# Editing an antibody against an XRE family regulator

An arginine on a loop, with acidic residues close by, marks this site on an XRE family transcriptional regulator from Actinomycetota. The binder is an antibody Fv. All structures and binding changes here are computed predictions, not measurements.

Target: MASSEHRIVSRLGEVLDERQMTLTELSHATGLTMANLSILKNGHAKAVRFSSLTLICDALKCTPADLLDIAPRR

Starting antibody: VH: EVQLVESGGGLVQPGGSLRLSCAASGFTISHATIHWVRQAPGKGLEWVASIRAKYGLTYYADSVKGRFTISADTSKNTAYLQMNSLRAEDTAVYYCARLLRLPGPGGSAALVYWGQGTLVTVSS VL: DIQMTQSPSSLSASVGDRVTITCRASQSIGYGLAWYQQKPGKAPKLLIYSADTLQSGVPSRFSGSRSGTDFTLTISSLQPEDFATYYCQQYNRRSKRVTFGQGTKVEIK

Modelled complex:
């Protein structure tokens, strides 16, 4: 099996704080589940659908580059 | 409301060390990216370092790399700048600032909230 | 790395004048430029982000524009409170480095 290890980090927590929006409010605005949003916020998501990214970006008035970043190699 | 308060500045001899603090209130530092920016007397702004506290990711200007260490203590909601091997050219007012990803066309990150600064003087 | 060349380094102007300050980036940065105002003894204050978007609470006499790698801050009618030093700034999302222009001091007369 190929490794699912990655260096992608989530900025969702930062953007939520900057917009003074709770995860619950984001869930209501996007229709995405609290479970899926929590996994993305905490950096535990293995994948994110582009449709989900669009909904999140529209709700937070941001871009995908504001939500995701890559950590440097060790 | 959002505030950043720097402390720890003072007079130090060349080769000495000093630790600056940036106490944050009105937001959780683990959800933020904190920058240090300095300004020598009568001179312009110079970026020094940044930290993404949640992941411990740190970045430095070439002029301070190897001598300065930025860190954060999330339990105290405070960032630090440890400055070692200080030189006369490190004399400056040191500001901490919070980077935000602002809404708008083109999307941009800017240093929105700034502390009032703390003076570091490196002199014999 | 990206260098920001700001001009002029200083200027003298009268209340009511139109003032123009420029920054040139050494390579393409898109709209990734901010403008700050700093008064003596105080921290910088954000005026404009994304090259042309006014920060909340900033008077409409301030505007920003971009033409390629050339960026302009304009004050349409200078007011007494606008005498200050102005800095441009870019943030490199890849390297995470921040670069400021060297500043433009706007003085009365």
């Amino acid at each position: 099996m190929a490794s699912s290890e990655h260096r992608i980090v989530s900025r969702l927590g930062e953007v939520l704080d900057e917009r003074q929006m709770t995860l619950t409010e984001l869930s209501h605005a996007t229709g995405l589940t609290m479970a899926n949003l929590s996994i993305l916020k905490n950096g535990h998501a293995k994948a994110v659908r582009f449709s989900s990214l669009t909904l999140i970006c529209d709700a937070l008035k941001c871009t995908p580059a504001d939500l995701l970043d890559i950590a440097p190699r060790r | 409301e959002v505030q950043l308060v720097e402390s720890g500045g003072g007079l130090v001899q060349p080769g000495g060390s000093l630790r600056l603090s940036c106490a944050a209130s009105g937001f959780t530092i683990s959800h933020a990216t904190i920058h240090w920016v300095r300004q020598a007397p009568g001179k312009g702004l110079e970026w020094v370092a940044s930290i993404r506290a949640k992941y411990g990711l740190t970045y430095y200007a070439d002029s301070v790399k190897g001598r300065f260490t930025i860190s954060a203590d999330t339990s105290k909601n405070t960032a630090y700048l440890q400055m070692n091997s200080l030189r006369a050219e490190d004399t400056a007012v040191y500001y901490c600032a919070r980077l935000l990803r602002l809404p708008g066309p083109g999307g941009s990150a800017a240093l929105v909230y700034w502390g009032q600064g703390t003076l570091v003087t490196v002199s014999s | 790395d990206i260098q920001m060349t700001q001009s002029p380094s200083s200027l003298s102007a009268s209340v009511g004048d139109r003032v123009t300050i420029t920054c040139r980036a050494s390579q393409s940065i898109g709209y990734g430029l901010a403008w700050y105002q700093q008064k003596p003894g105080k921290a910088p204050k954000l005026l404009i982000y994304s090259a042309d978007t006014l920060q909340s609470g900033v008077p409409s006499r301030f505007s920003g524009s971009r033409s390629g790698t050339d960026f302009t801050l304009t004050i349409s009618s200078l007011q007494p409170e606008d005498f200050a030093t102005y800095y441009c700034q870019q943030y490199n999302r890849r390297s995470k480095r921040v670069t400021f222009g060297q500043g433009t001091k706007v003085e009365i007369k």

Numbering runs sequentially along each chain. Each variant is built on the best design so far and compared with it.

## Heavy-chain Arg52Tyr/Leu57Met/Arg101Phe

Problem: What happens when two arginines become aromatic and a leucine becomes methionine?

Solution: Arg52Tyr/Leu57Met/Arg101Phe is predicted to be helpful and is carried forward. Both arginines formed salt bridges with target Glu14 but sat near the like-charged target Arg11. The rings keep the packing on both, plausibly without the repulsion. Met57 adds target Val9 to its contact with target Ala71. No edit can be credited alone.

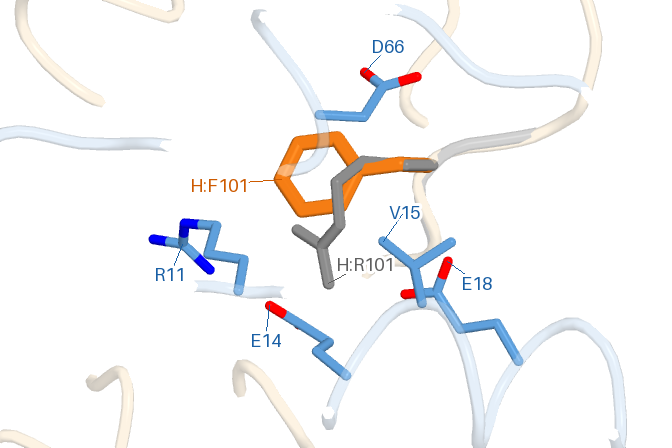
Heavy-chain Arg101Phe near target Arg11, Glu14, Glu18 and Asp66, with the old side chain gray, the new one orange and the target's residues blue. These views use one predicted model apiece and draw its polar contacts as dashes; a bond that most other predictions lack is treated as absent in the text.

## Heavy-chain Arg98Tyr/Leu100Gln

Problem: How do tyrosine and glutamine fare in CDR-H3?

Solution: Arg98Tyr/Leu100Gln scores far below the best design so far. Arg98 formed a salt bridge with target Asp17, and Leu100 packed against target Glu18. Losing either could matter, but the variant cannot be placed reliably.

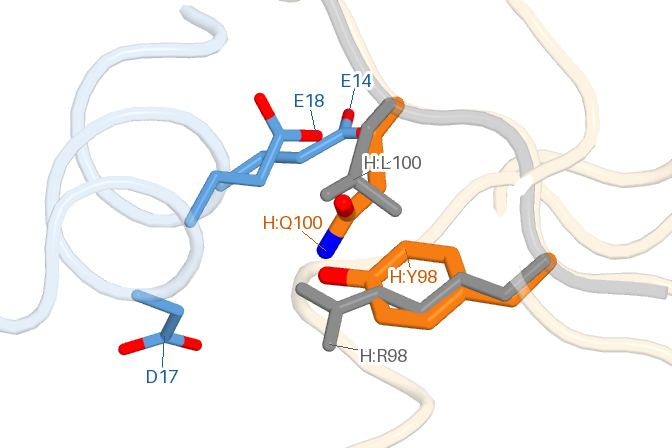
Heavy-chain Arg98Tyr/Leu100Gln near target Glu14, Asp17 and Glu18.

## Heavy-chain Ala32Gly

Problem: What does removing one methyl group from CDR-H1 do?

Solution: With Ala32Gly, predicted binding is much weaker and the pose is uncertain. Ala32 only grazed target Glu14, so contacts explain little. Glycine may loosen the loop.

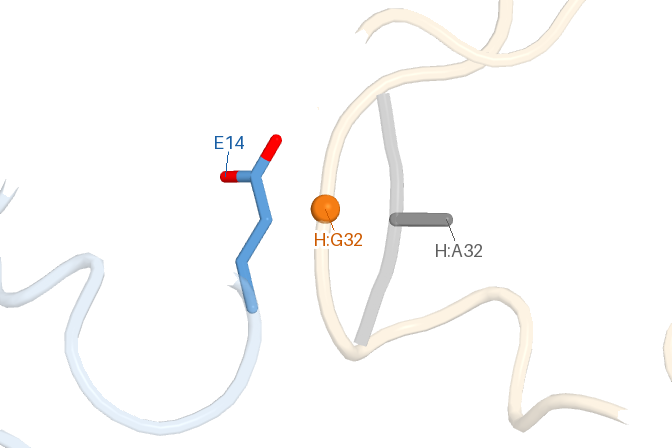
Heavy-chain Ala32Gly near target Glu14.

## Heavy-chain Tyr55Leu/Gly56Gln

Problem: How does CDR-H2 respond to leucine and glutamine?

Solution: The predicted effect of Tyr55Leu/Gly56Gln is strongly negative, with no dependable pose. Tyr55 lay against target Val9, while Gly56 hardly met the target. The loop may need glycine's backbone freedom, though the edits are not separated.

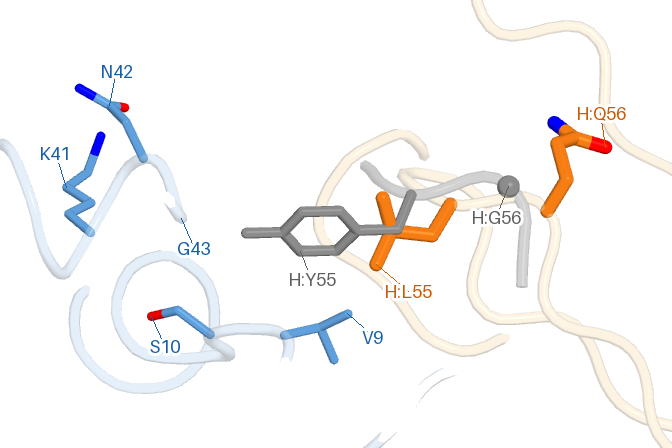
Heavy-chain Tyr55Leu/Gly56Gln near target Val9, Ser10 and Asn42.

## Heavy-chain Phe101Trp/Leu102Ile

Problem: What follows from a larger ring and a differently branched neighbor?

Solution: Phe101Trp/Leu102Ile is predicted to be harmful. Phe101 packed against target Arg11, Glu14 and Asp66, while Leu102 just brushed target Arg19. Tryptophan may be too bulky or isoleucine may strain the loop; the pose is too uncertain to tell.

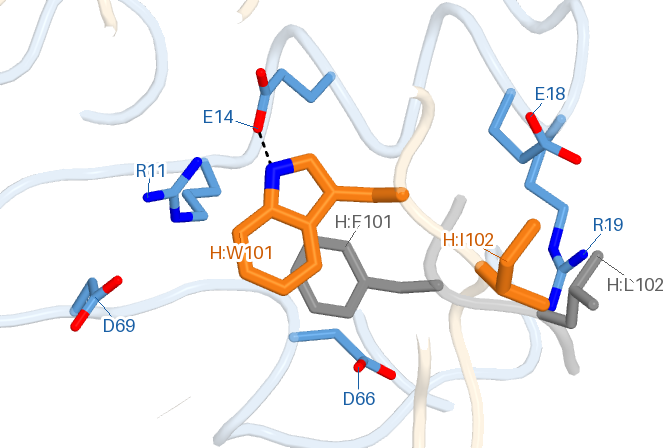
Heavy-chain Phe101Trp/Leu102Ile near target Arg11, Glu14, Arg19 and Asp66.

## Heavy-chain Leu100Phe

Problem: What happens when this CDR-H3 leucine becomes aromatic?

Solution: Leu100Phe makes predicted binding stronger and is kept. Both side chains pack against target Glu18. The broad ring probably covers more of the glutamate's carbon stem, as even charged residues offer nonpolar surface.

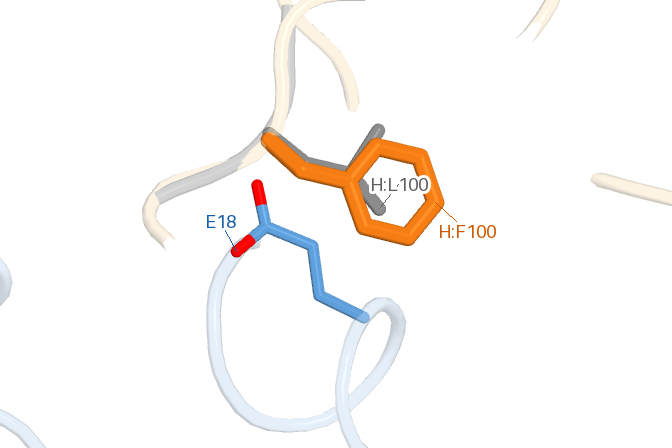
Heavy-chain Leu100Phe beside target Glu18.

## Heavy-chain His31Glu/Tyr52Gln

Problem: What do an acid in CDR-H1 and an amide in CDR-H2 change?

Solution: His31Glu/Tyr52Gln is predicted to be harmless but no better, and is not kept. Position 31 trades packing on target Asp17 for a salt bridge with target Lys41. Gln52 hydrogen-bonds to target Glu14 but gives up the tyrosine's packing on target Arg11 and Glu14. Gains and losses may cancel.

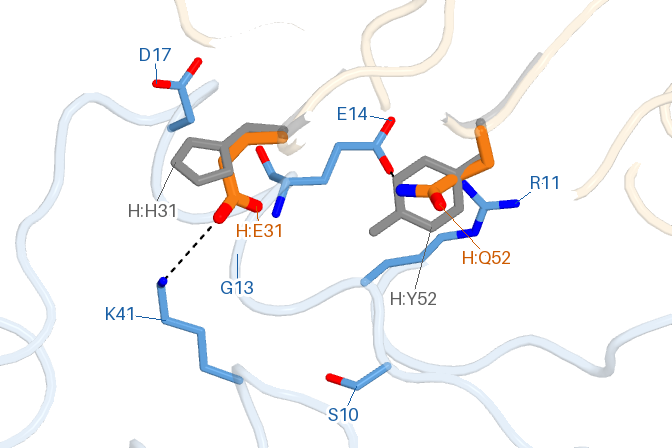
Heavy-chain His31Glu/Tyr52Gln near target Arg11, Glu14, Asp17 and Lys41.

## Heavy-chain Tyr52Trp/Lys54Asp

Problem: How do a larger ring and a charge reversal affect CDR-H2?

Solution: Tyr52Trp/Lys54Asp scores far below the best design so far. Trp52 spreads over target Val9, Ser10, Arg11 and Asp69, but the tyrosine's hydrogen bond to the target Ser10 backbone goes. Asp54 loses the lysine's bond to the target Lys41 backbone. Wider packing apparently does not make up for the other changes.

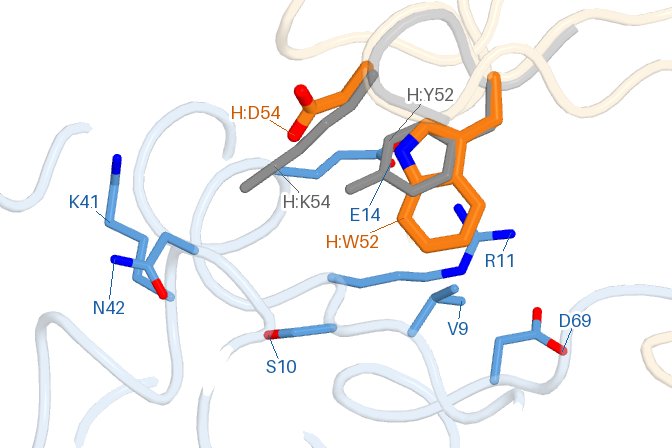
Heavy-chain Tyr52Trp/Lys54Asp near target Ser10, Arg11, Lys41 and Asp69.

## Heavy-chain Phe27Trp/Tyr52Phe/Phe101Met

Problem: What comes of exchanging three aromatic residues for other hydrophobic ones?

Solution: Phe27Trp/Tyr52Phe/Phe101Met leaves predicted binding about the same and is set aside. Trp27 makes no lasting contact. Phe52 loses the bond to the target Ser10 backbone, which heavy-chain Tyr55 picks up, and keeps its packing. Met101 reproduces the phenylalanine's contacts, suggesting that nonpolar cover matters more there than a ring.

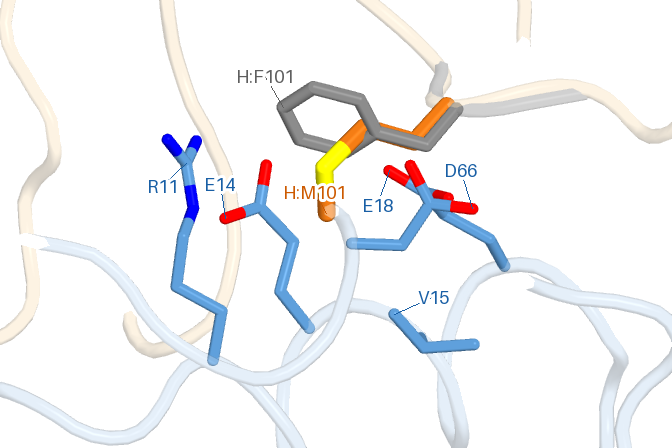
Heavy-chain Phe101Met near target Arg11, Glu14, Glu18 and Asp66.

## Heavy-chain Ala32His/Thr33Tyr/Tyr59Val

Problem: What if two CDR-H1 residues grow while one in CDR-H2 shrinks?

Solution: Ala32His/Thr33Tyr/Tyr59Val is predicted to be very harmful, and its placement is doubtful. Thr33 hydrogen-bonded to target Arg11 and Glu14, whereas Ala32 and Tyr59 made only glancing contact. Bulky rings may disrupt that close polar fit.

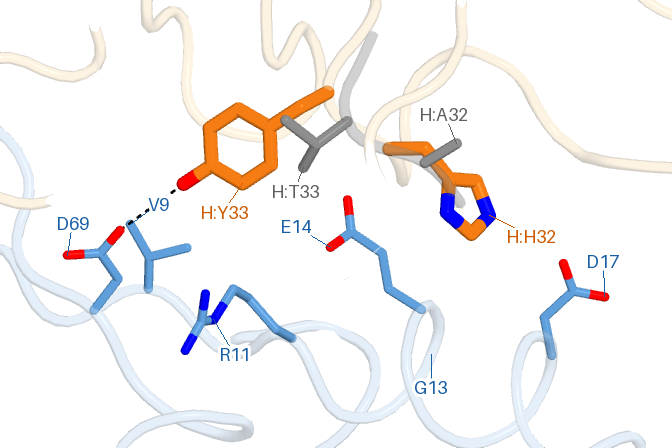
Heavy-chain Ala32His/Thr33Tyr near target Arg11, Glu14 and Asp17.

## Heavy-chain Tyr55Asn/Arg98Ser

Problem: How do small polar residues fare in these positions?

Solution: Predicted binding is much weaker for Tyr55Asn/Arg98Ser, which has no reliable pose. Asparagine offers target Val9 little nonpolar surface, and serine cannot form a salt bridge with target Asp17. Either could be responsible.

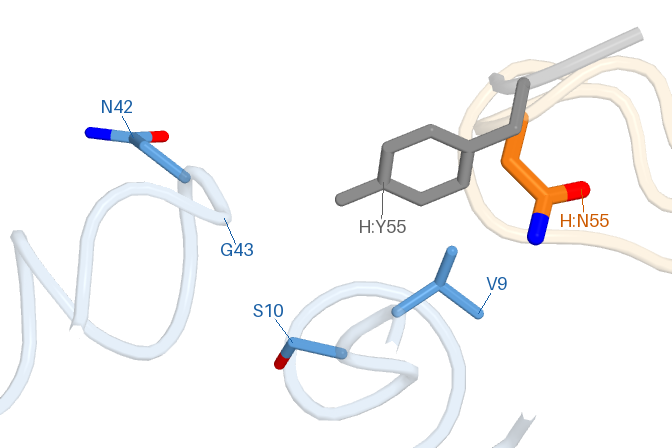
Heavy-chain Tyr55Asn, laid onto the earlier design's pose, near target Val9 and Ser10.

## Heavy-chain His31Glu/Gly106Tyr

Problem: What does glutamate at 31 do alongside a tyrosine in CDR-H3?

Solution: His31Glu/Gly106Tyr scores above the best design so far and replaces it. Glu31 keeps the packing on target Asp17, adds target Gly13, bonds to the target Glu14 backbone and pairs with target Lys41. Tyr106 has no steady contact, but heavy-chain Gly104 and light-chain Arg93 gain hydrogen bonds to the backbones of target Lys61 and Ala65, respectively. Either edit may contribute.

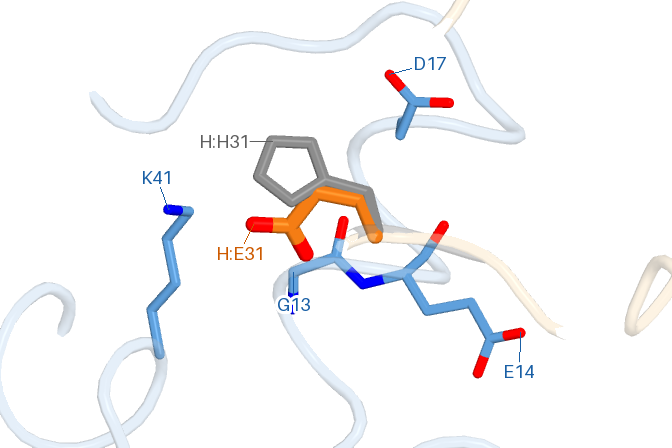
Heavy-chain His31Glu near target Gly13, Glu14, Asp17 and Lys41.

## Heavy-chain Pro103Val

Problem: What happens when valine replaces this CDR-H3 proline?

Solution: The predicted effect of Pro103Val is strongly negative. Valine still packs against target Arg19 and adds target Lys61, but heavy-chain Gly104 loses its backbone bond to that lysine. Proline's rigidity probably holds the loop in position.

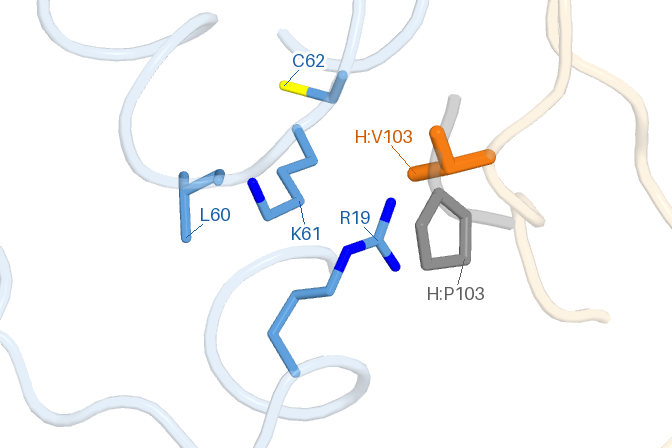
Heavy-chain Pro103Val near target Arg19 and Lys61.

## Heavy-chain Ile29Phe/Tyr55Val

Problem: What follows when CDR-H1 gains a ring and CDR-H2 loses one?

Solution: Ile29Phe/Tyr55Val is predicted to be helpful and is carried forward. Val55 still packs against target Val9, so a small hydrophobic residue seems sufficient. Position 29 has no steady contact before or after, yet heavy-chain Thr28 now hydrogen-bonds to target Asp17. Phe29 may reshape the loop, though its share is unknown.

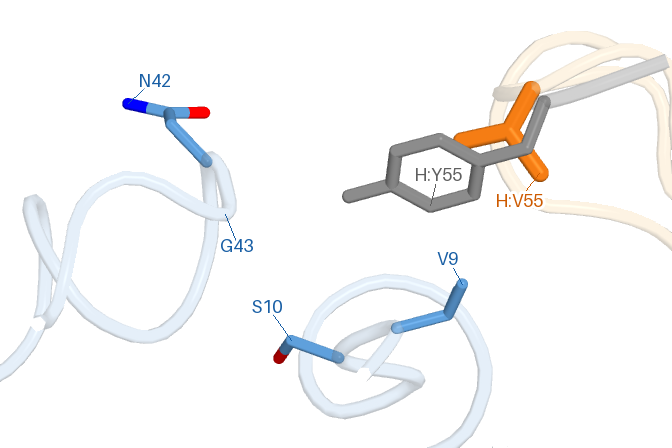
Heavy-chain Tyr55Val near target Val9 and Ser10.

## Heavy-chain Tyr106Pro/Gly107Lys

Problem: How does CDR-H3 respond to proline and lysine?

Solution: Tyr106Pro/Gly107Lys makes predicted binding much weaker. The old residues only skimmed target Thr63, and the new ones make no steady contact. Light-chain Arg93 loses its hold on target Ala65, hinting that a changed loop shape disturbs the neighboring chain.

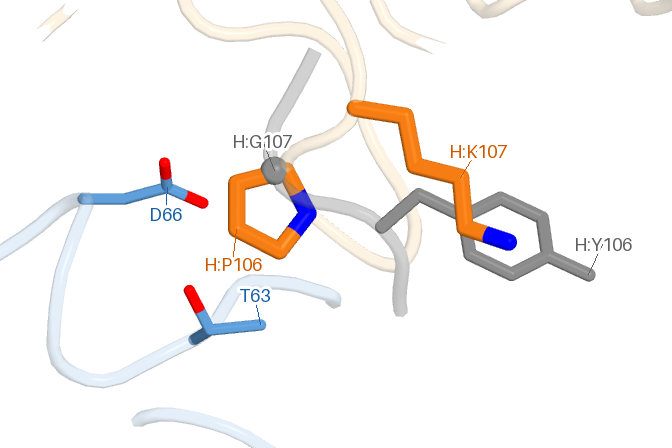
Heavy-chain Tyr106Pro/Gly107Lys near target Thr63 and Asp66.

## Heavy-chain Tyr52Ala/Arg98Glu

Problem: What results from trimming a ring and reversing a charge?

Solution: Tyr52Ala/Arg98Glu scores far below the best design so far, with an uncertain pose. Alanine is too short to reproduce the packing on target Val9, Arg11 and Glu14, and Glu98 would face target Asp17 with like charge. Both may hurt.

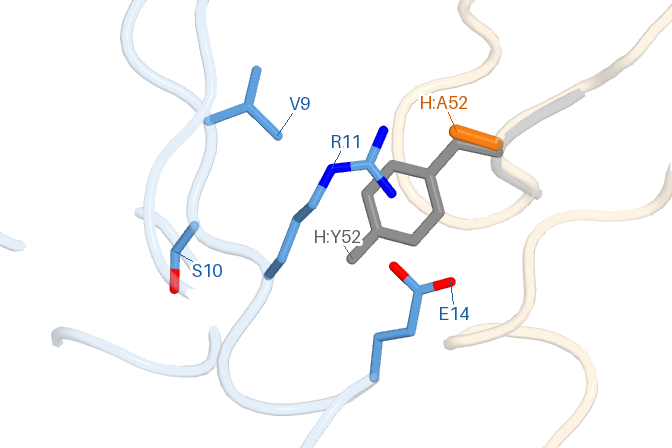
Heavy-chain Tyr52Ala, laid onto the earlier design's pose, near target Val9, Arg11 and Glu14.

## The final design

The best design overall carries heavy-chain Ile29Phe/His31Glu/Arg52Tyr/Tyr55Val/Leu57Met/Leu100Phe/Arg101Phe/Gly106Tyr. Its predicted binding is much stronger than the starting antibody's, and its interface is modelled with confidence.

Final sequence: VH: EVQLVESGGGLVQPGGSLRLSCAASGFTFSEATIHWVRQAPGKGLEWVASIYAKVGMTYYADSVKGRFTISADTSKNTAYLQMNSLRAEDTAVYYCARLFFLPGPYGSAALVYWGQGTLVTVSS VL: DIQMTQSPSSLSASVGDRVTITCRASQSIGYGLAWYQQKPGKAPKLLIYSADTLQSGVPSRFSGSRSGTDFTLTISSLQPEDFATYYCQQYNRRSKRVTFGQGTKVEIK

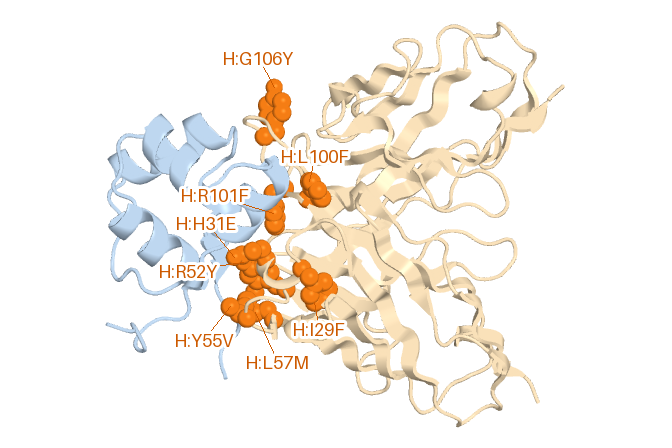
The final complex, with the target pale blue, the binder pale orange and side chains that differ from the start as orange spheres.

## What this target wants

The predictions favor uncharged packing over target Arg11 and Glu14: tyrosine or phenylalanine at heavy-chain 52, and phenylalanine or methionine at 101. They also favor phenylalanine at heavy-chain 100 against target Glu18, and hydrophobic residues at heavy-chain 55 and 57 against target Val9.

Around that core, the favored design matches charges. Heavy-chain Glu31 meets target Lys41, heavy-chain Arg98 meets target Asp17, and light-chain Arg93 and Lys96 meet target Asp66 and Asp69. Heavy-chain Thr33 hydrogen-bonds to target Arg11 and Glu14.

The predictions argue most directly against heavy-chain Ala32Gly and Pro103Val, which probably upset loop shape. On evidence from combined edits only, they also disfavor arginines crowding target Arg11, tryptophan at heavy-chain 52 or 101, and replacing heavy-chain Thr33, Gly56, Arg98 or Gly107.